# Designing a minibinder against TsaE

The target is the tRNA threonylcarbamoyladenosine biosynthesis protein TsaE from the Patescibacteria group.

Target sequence: MKHLNKNIKQTQKIAGEIAKKLKGGEVIALSGELGAGKTVFVKSLAKSLGVKKNVNSPTFVLMKIYQTKNPKSNIKRLCHIDAYRIENFQDLLNIGVLEFLGQKNTTCAIEWAEKIKKILPKNRIEINLKTGKKENRRDVFINFLK

Starting binder sequence: MSLEYYKKNPSARKAEFKRVLEELGEGEFLDEIDFENMDDDEVRALYYGLNYLKRRLRRLRRRQ

This is the structural model for those sequences.
Amino acid sequence: MKHLNKNIKQTQKIAGEIAKKLKGGEVIALSGELGAGKTVFVKSLAKSLGVKKNVNSPTFVLMKIYQTKNPKSNIKRLCHIDAYRIENFQDLLNIGVLEFLGQKNTTCAIEWAEKIKKILPKNRIEINLKTGKKENRRDVFINFLK
Amino acid sequence: MSLEYYKKNPSARKAEFKRVLEELGEGEFLDEIDFENMDDDEVRALYYGLNYLKRRLRRLRRRQ
Repeated sequence: MKHLNKNIKQTQKIAGEIAKKLKGGEVIALSGELGAGKTVFVKSLAKSLGVKKNVNSPTFVLMKIYQTKNPKSNIKRLCHIDAYRIENFQDLLNIGVLEFLGQKNTTCAIEWAEKIKKILPKNRIEINLKTGKKENRRDVFINFLK
Repeated sequence: MSLEYYKKNPSARKAEFKRVLEELGEGEFLDEIDFENMDDDEVRALYYGLNYLKRRLRRLRRRQ
């Protein structure tokens, strides 16, 4: 699935449409250059899932967990991971961060997911954001893997 | 310190995170964290991140 030459509002709409398809337990693997809109995508996803707190990139804290405030949804938590500074993915295995991946009440959104691809579940949603021809434009590639 | 201790002690989790971030040269990110108003899942996520940063810091110290 491809969405070419999209501005920020259109990228936000795509995130909302994906959120409507989520049933819980999904892993959303985001890739793309710095400034390609990964965090904007996660902010829009979080809003659509009913997260009320301000969502910012986890940066040096590695991960943040947000409660969703939609009582009619099976998704009760959004787990936001930023793998940009991961040097050794084995450390993630040792500290138990993977316990959030695949939980039915949780959706996980992972920025820089290519850095930890080896520990990601096969059943995931891959989203690649590429800078388009113009500075504020994106090409959005979505792949639902099994 | 244990996850259960950090759940009950915001000052302790802040102090330890401050220590580790400052030794990594990243103390400026401390202001991005609200240590006081965290639920159990948020503290667990912080605890995992802290343990990762401690492993990273130990590796840097070995190269001295």

All structures and effects on binding described here come from computation rather than experiment.

## The fourth helix and its neighbors

Trial 1 puts aspartate in place of the binder's Arg44 and serine in place of Arg59, and is predicted to destabilize the complex greatly. In the parent, the best design so far, these fourth-helix arginines form salt bridges with the target's Glu99 and Asp91, respectively. The variant has no reliable pose, plausibly because both positive charges are lost and an acid now faces an acid.

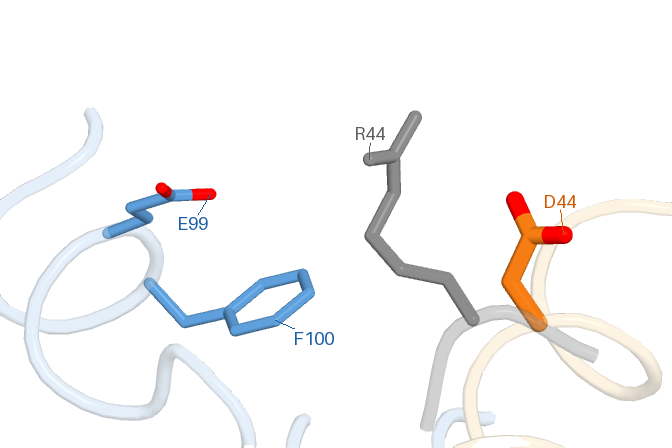
Aspartate in place of Arg44 near the target's Glu99 and Phe100, with the old side chain gray, the new one orange and target residues blue. In every panel, a dashed line is a polar contact in that particular model; a bond that most other predictions lack is treated as absent in the text.

Trial 2, with arginine in place of the binder's Tyr48 and tryptophan in place of Tyr52, is predicted to stabilize the complex. Tyr48 lies across a broad target patch including Met63, Ile95 and Phe100, and hydrogen-bonds to Glu99. Arginine covers less, but forms a salt bridge with the target's Glu99 and both touches Ile95 and hydrogen-bonds to its backbone. The binder's Arg44 meanwhile loses its own bridge to that glutamate.

At position 52, the ring trades contacts with the target's Ile86 and Glu87 for Leu62 and Arg85. It keeps its packing against the target's Asp91 and adds a hydrogen bond there, which the indole NH is suited to donate. Either mutation could supply the gain, and both pass into the new parent.

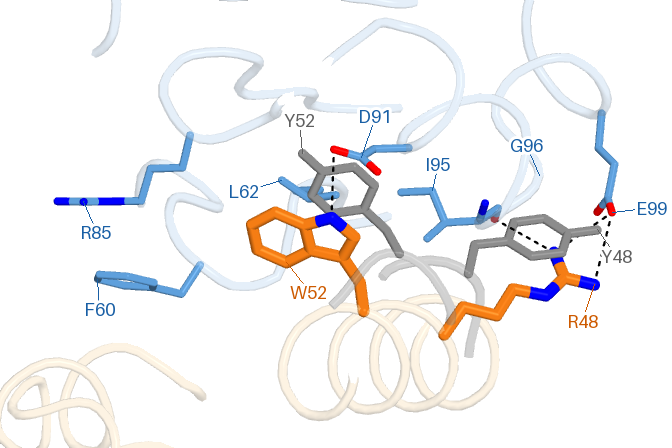
Arginine in place of Tyr48 and tryptophan in place of Tyr52, with the target's Leu62, Arg85, Asp91, Ile95 and Glu99.

In trial 3, tyrosine in place of the binder's Glu42 and isoleucine in place of Leu46 are predicted to destabilize the complex severely. Glu42 pairs with the target's Lys53 and touches Ile65, while Leu46 rests on the target's Val61. No dependable pose emerges, so the lost charge pair cannot be weighed against the altered hydrophobic shape.

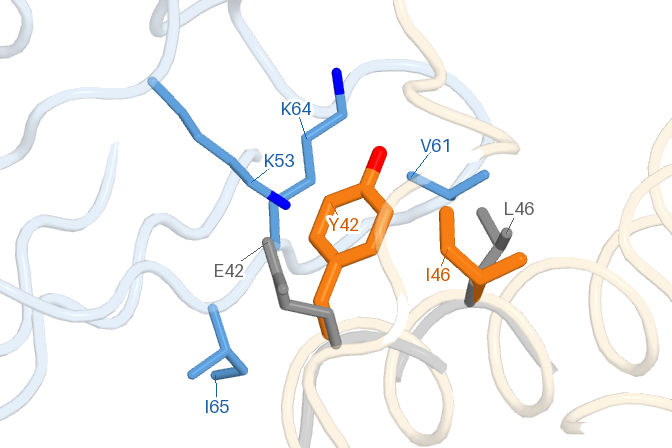
Tyrosine in place of Glu42 and isoleucine in place of Leu46, overlaid on the parent's pose near the target's Lys53, Val61 and Ile65.

Trial 4 combines lysine in place of the binder's Phe29, on the third helix, with isoleucine in place of Leu46. The pair is predicted to destabilize the complex. Lysine keeps the contact with the target's Phe60, loses Thr59 and brings a positive charge near Arg85. Isoleucine still reaches the target's Val61, but it appears in two setbacks, perhaps because its branch near the backbone suits a helix less well.

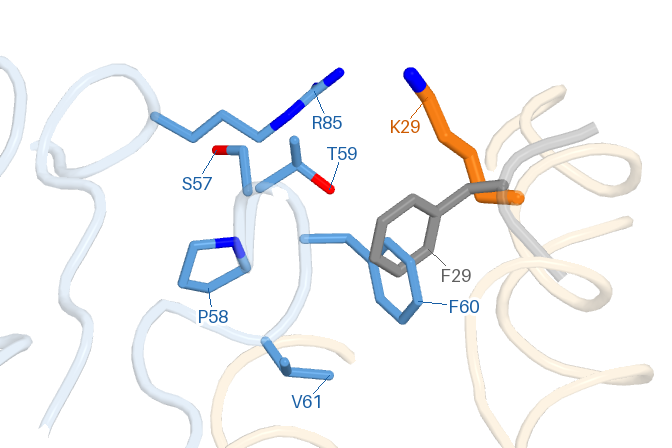
Lysine in place of Phe29 beside the target's Thr59, Phe60 and Arg85.

For trial 5, the binder takes tyrosine in place of Arg48 and phenylalanine in place of Trp52, and the prediction is a less stable complex. Tyrosine regains much of its broad patch but exchanges the salt bridge to the target's Glu99 for a hydrogen bond. Phenylalanine touches the target's Leu62 and Ile86 and has no side-chain donor for Asp91. Specific polar contacts may matter more here than breadth of packing.

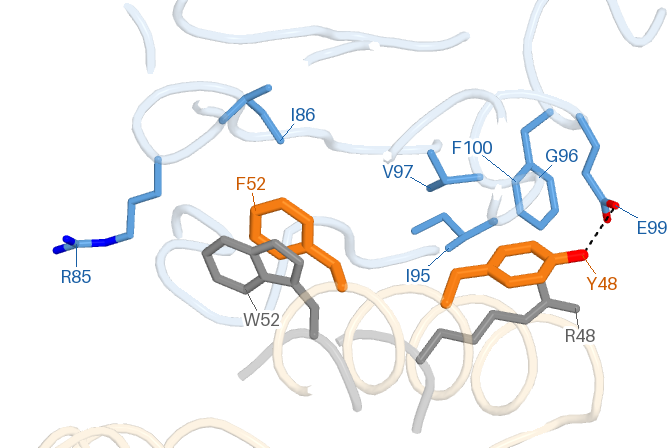
Tyrosine in place of Arg48 and phenylalanine in place of Trp52, with the target's Ile86, Ile95, Glu99 and Phe100.

Glutamine in place of the binder's Arg48 and arginine in place of Leu53 make up trial 6, which is predicted to destabilize the complex sharply. The variant cannot be placed with confidence. Glutamine lacks the charge that pairs with the target's Glu99, and arginine puts a charge where leucine lies against the target's Phe60, so either could be costly.

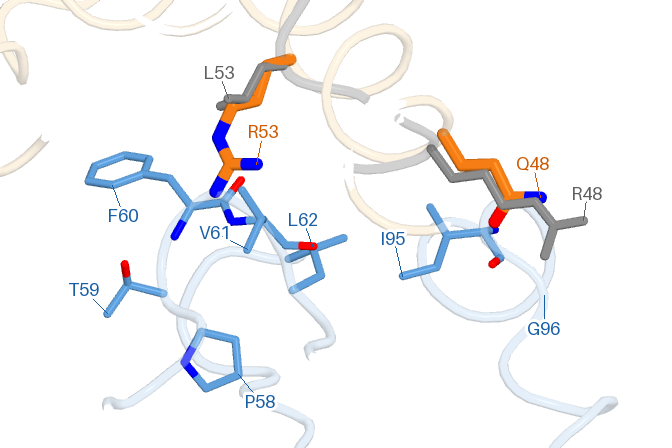
Glutamine in place of Arg48 and arginine in place of Leu53, overlaid on the parent's pose near the target's Phe60 and Ile95.

Trial 7 introduces tyrosine in place of the binder's Asp39 and aspartate in place of Ala45. A large destabilization is predicted, with no trustworthy pose. Asp39, in a loop, hydrogen-bonds to the target's Gln67, and Ala45 just grazes the target's Met63 and Ile65. An acid is probably unwelcome against those nonpolar side chains, though the lost hydrogen bond may also count.

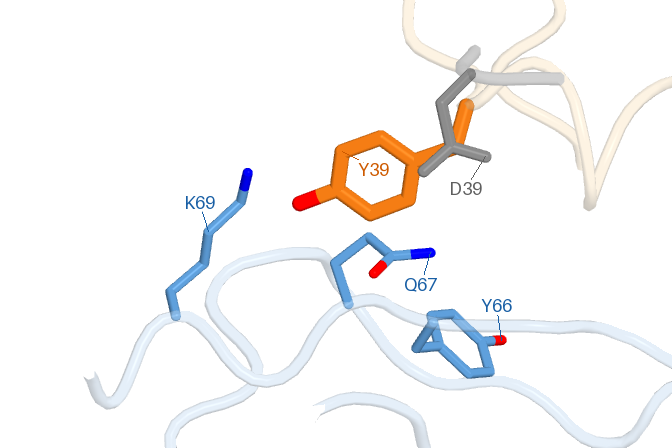
Tyrosine in place of Asp39, overlaid on the parent's pose near the target's Tyr66, Gln67 and Lys69.

## The second and third helices and the Phe60 loop

In trial 8, glutamate in place of the binder's Phe29 and tyrosine in place of Arg48 are predicted to destabilize the complex greatly. Glutamate touches the target's Phe60 but not Thr59, and tyrosine again gives up the salt bridge to the target's Glu99. The binder's Arg44 and Arg59 gain salt bridges, while Glu32 and Leu46 lose contacts. Extra charge pairs evidently do not guarantee a better design.

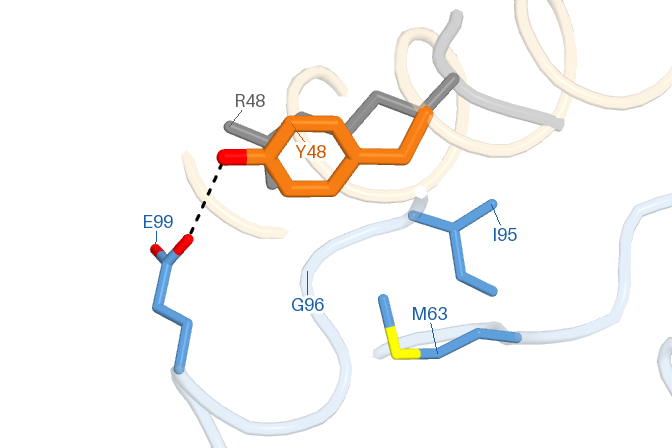
Tyrosine in place of Arg48 among the target's Met63, Ile95, Gly96 and Glu99.

Trial 9 has leucine in place of the binder's Glu32 and phenylalanine in place of Leu46, and is expected to leave the complex far less stable. Glu32 makes a backbone hydrogen bond with the target's Lys64, and Leu46 meets the target's Val61. A ring might crowd that valine, but without a reliable pose the cause stays open.

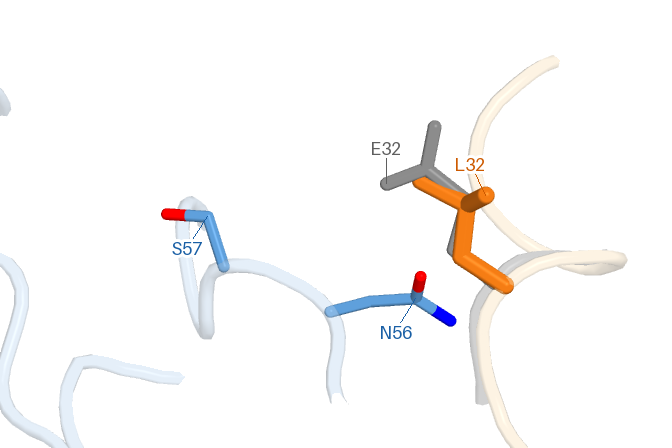
Leucine in place of Glu32, overlaid on the parent's pose near the target's Asn56 and Ser57.

With alanine in place of the binder's Leu21 and lysine in place of Glu26, trial 10 is predicted to destabilize the complex strongly and yields no convincing pose. Both original residues lean on the target's Phe60. Alanine offers that ring much less surface, and lysine may be repelled by the target's nearby Arg85.

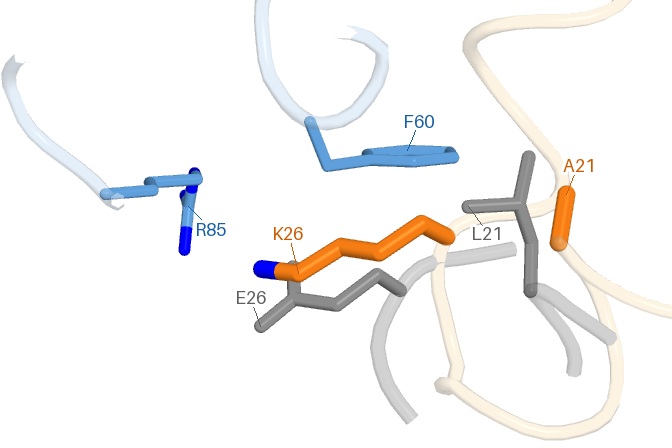
Alanine in place of Leu21 and lysine in place of Glu26, with the target's Phe60 and Arg85.

Trial 11 tests proline in place of the binder's Phe17 and glutamine in place of Ile33, which are predicted to destabilize the complex. Phe17 packs against the target's Val61, whereas proline makes no lasting contact and may distort the second helix. Loop position 33 swaps a faint touch on the target's Val61 for one on Lys64. The binder's Phe29 also leaves the target's Phe60, further thinning the cover over this loop.

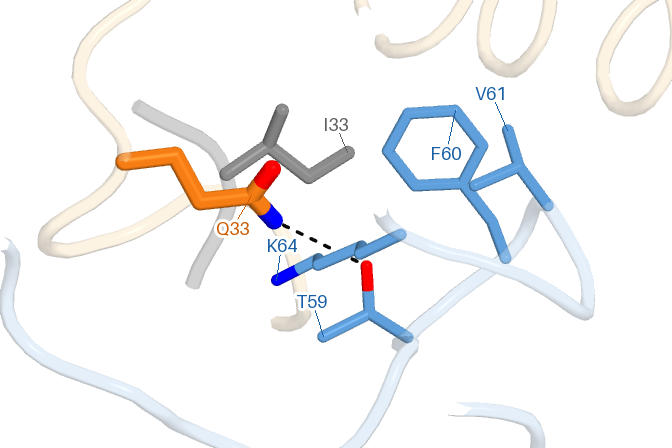
Glutamine in place of Ile33 near the target's Phe60, Val61 and Lys64.

Trial 12 brings together lysine in place of the binder's Phe29 and tyrosine in place of Glu42, and is predicted to stabilize the complex greatly. Tyrosine gives up the contacts with the target's Lys53 and Ile65 and lies against Lys64 and Tyr66, where a ring can meet both a hydrocarbon chain and another ring. Lysine still touches the target's Phe60, with its charge near Arg85. Around it, the binder's Glu26 gains a salt bridge to that arginine, Glu32 hydrogen-bonds to the target's Thr59, and Phe17 reaches the target's Phe60.

Both mutations are carried into the new parent. Each fared badly alongside isoleucine at binder position 46, which casts suspicion on the isoleucine, although these two may also depend on each other.

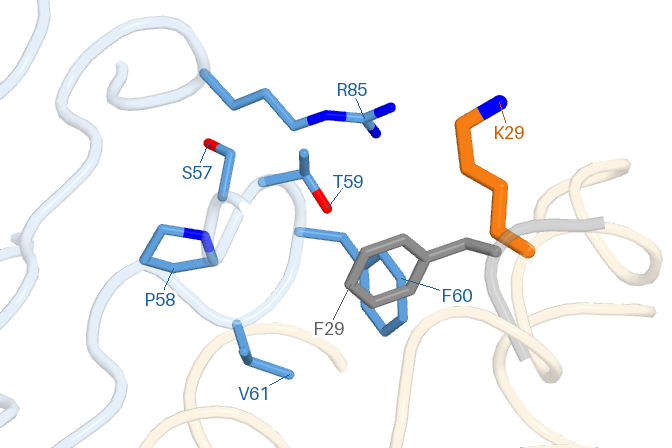
Lysine in place of Phe29, with the target's Thr59, Phe60, Val61 and Arg85.

In trial 13, glutamine in place of the binder's Glu32 and valine in place of Ile33 are predicted to destabilize the complex markedly, leaving no reliable pose. Glu32 now hydrogen-bonds to the target's Thr59, makes backbone hydrogen bonds with Asn56 and Lys64, and joins the binder's Ile33 against the target's Phe60. Removing a charge and a methyl group seems modest, but may unsettle this closely connected region.

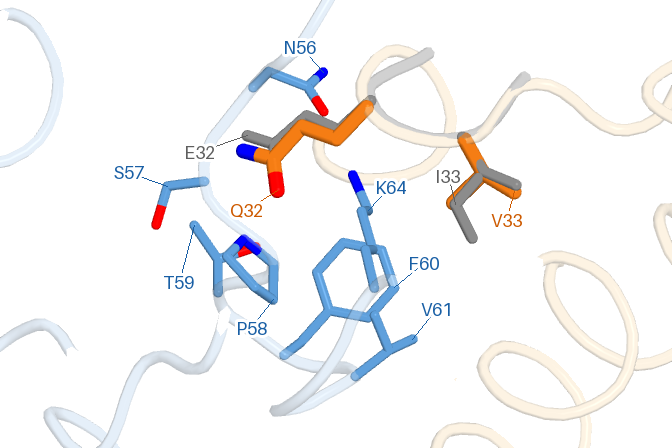
Glutamine in place of Glu32 and valine in place of Ile33, overlaid on the parent's pose near the target's Asn56, Thr59, Phe60 and Lys64.

Trial 14 pairs phenylalanine in place of the binder's Tyr6 with valine in place of Ile33, and is predicted to destabilize the complex. Position 6, on the first helix, has no persistent target contact with either ring, and valine still touches the target's Phe60. The contacts do not explain the loss. Since it is milder than in trial 13, the glutamine there probably added harm.

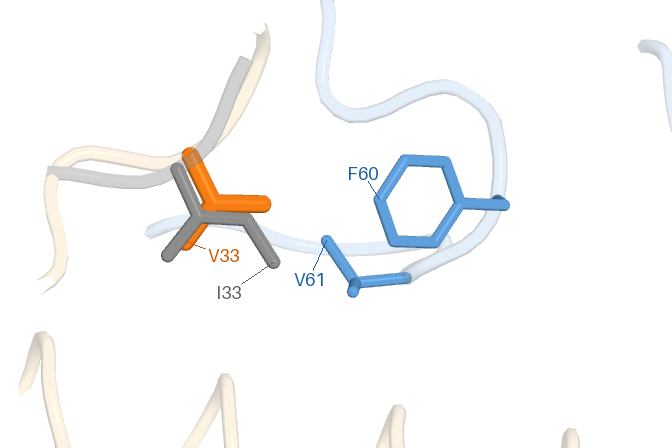
Valine in place of Ile33 beside the target's Phe60 and Val61.

Valine in place of the binder's Glu32 and lysine in place of Arg59, in trial 15, give a large predicted destabilization and no credible pose. Valine's side chain cannot hydrogen-bond to the target's Thr59. Lysine keeps the charge that Arg59 offers the target's Glu87, but has less reach. Three different replacements of Glu32 have now accompanied large losses, though none was made alone.

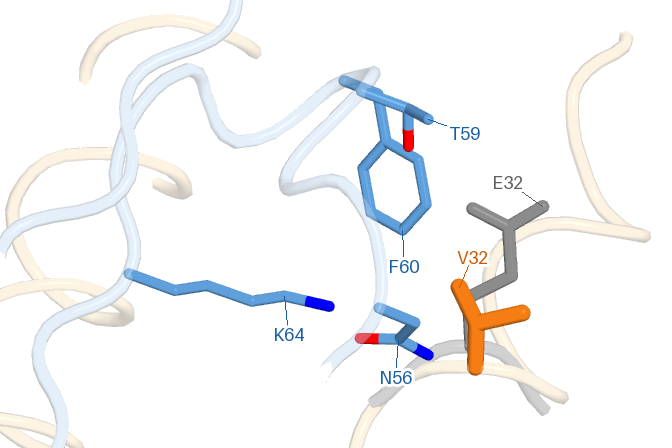
Valine in place of Glu32, overlaid on the parent's pose near the target's Asn56, Thr59, Phe60 and Lys64.

Trial 16 uses leucine in place of the binder's Phe17 and serine in place of Lys29, and is predicted to leave the stability of the complex essentially unchanged. Leucine loses the target's Phe60 and Val61, while serine leaves Phe60 and only brushes Lys64. The binder shifts, however, bringing its Leu21 onto the target's Val61 and its Glu26 onto the target's Phe60. These contacts may compensate, as may removing a positive charge near the target's Arg85. The parent is retained.

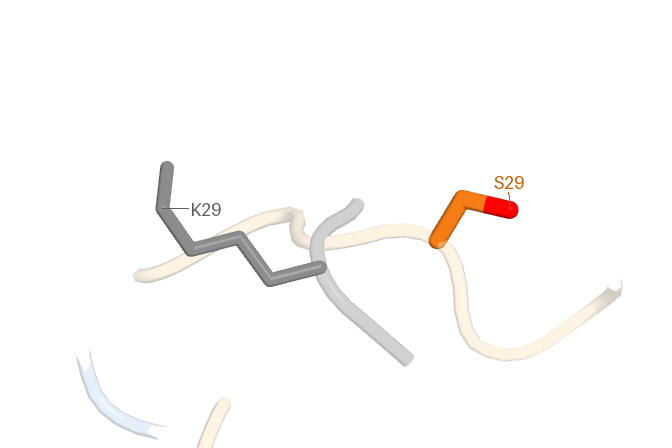
Serine in place of Lys29, with the parent overlaid on the new pose and no target residue close enough to draw.

## Along the fourth helix

Trial 17 places glutamate in place of the binder's Tyr42 and leucine in place of Arg61, and is predicted to destabilize the complex greatly. Glutamate recovers the target's Lys53 and Ile65 but abandons Lys64 and Tyr66, and the binder's Glu32 loses its bonds to the target's Asn56 and Thr59. Position 61 makes no consistent target contact before or after. This points to Tyr42 as an important contributor, though an indirect effect of the leucine remains possible.

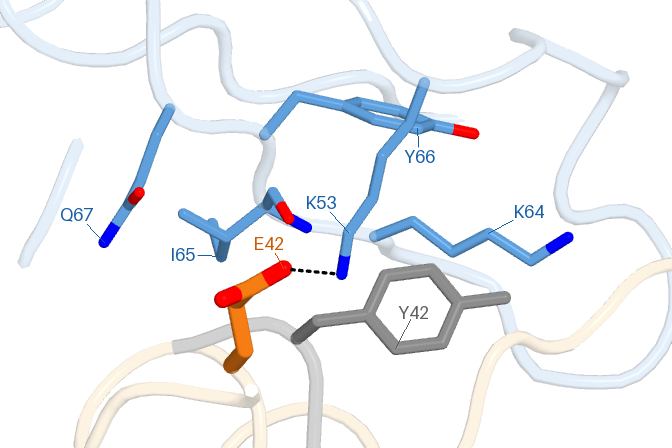
Glutamate in place of Tyr42, with the target's Lys53, Lys64, Ile65 and Tyr66.

In trial 18, histidine in place of the binder's Arg48 and isoleucine in place of Leu53 are predicted to make the complex much less stable. Histidine, shorter and mostly neutral, touches the target's Ile95 but loses the backbone hydrogen bond and the salt bridge to Glu99. Isoleucine still meets the target's Phe60, yet the pose moves and the binder's Glu26 parts from the target's Arg85. As with tyrosine and glutamine, the missing charge at position 48 is a likely contributor.

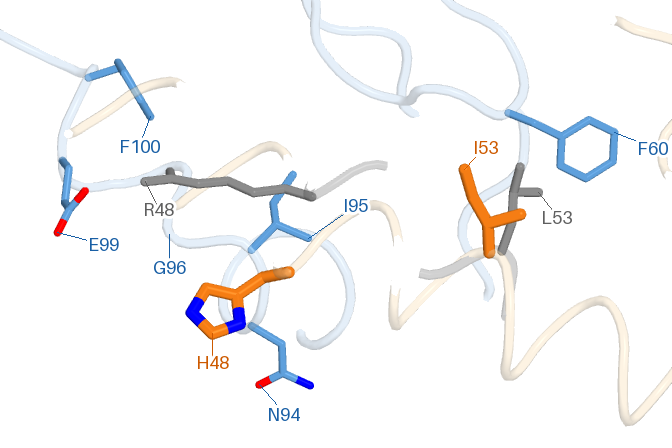
Histidine in place of Arg48 and isoleucine in place of Leu53, with the target's Phe60, Ile95 and Glu99.

Trial 19, with phenylalanine in place of both the binder's Tyr42 and its Gly49, is predicted to destabilize the complex severely, and no pose can be trusted. Position 42 keeps the ring that lies against the target's Lys64 and Tyr66, losing only a hydroxyl. Gly49 skims the target's Phe60 and Val61, so crowding by a large side chain there is the likelier, though unproven, cause.

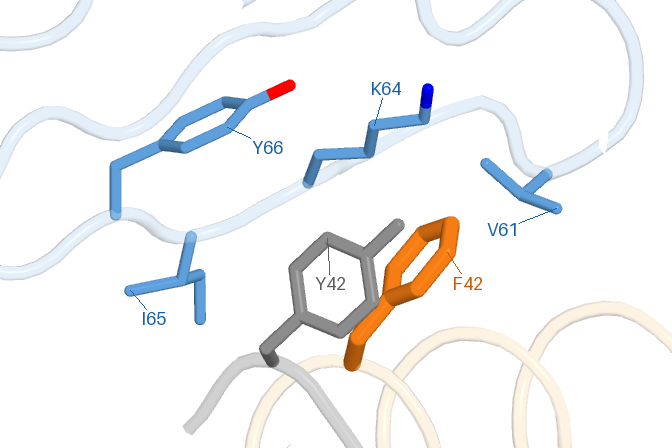
Phenylalanine in place of Tyr42 near the target's Val61, Lys64, Ile65 and Tyr66.

## What the target wants from a binder

The best design is that of trial 12, which carries Lys29, Tyr42, Arg48 and Trp52. It is predicted to form a far more stable complex than the starting binder, with a confidently modelled interface.

Final binder sequence: MSLEYYKKNPSARKAEFKRVLEELGEGEKLDEIDFENMDDDYVRALYRGLNWLKRRLRRLRRRQ

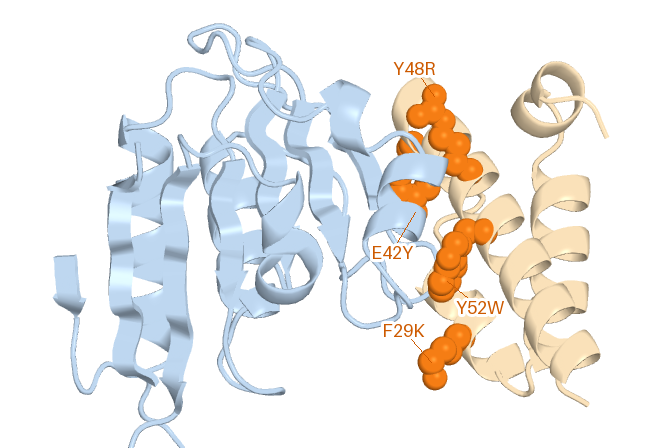
The final complex, with the target pale blue, the binder pale orange and the side chains that differ from the start as orange spheres.

Because the mutations came in pairs, preferences at single positions are inferences. The predictions favor largely nonpolar cover over the target's Phe60 and Val61, supplied by the binder's Phe17, Leu21, Ile33, Leu46 and Leu53. Binder positions 17 and 29 appear to allow some variation when neighbors compensate.

Around that core, they favor binder residues that match particular partners: Tyr42 against the target's Lys64 and Tyr66, Arg48 reaching the target's Glu99 and the Ile95 backbone, and Trp52 packing against and hydrogen-bonding to the target's Asp91. The binder's Glu32 is worth keeping beside the target's Thr59, as are the salt bridges from binder Glu26, Asp41 and Arg59 to target Arg85, Arg77 and Glu87, respectively.

On the binder, the predictions argue against removing the positive charge at position 48, replacing Glu32, putting isoleucine or phenylalanine at 46, and adding charge at 45 or 53. They favor keeping positions 45 and 49 small, where the fourth helix passes close to the target.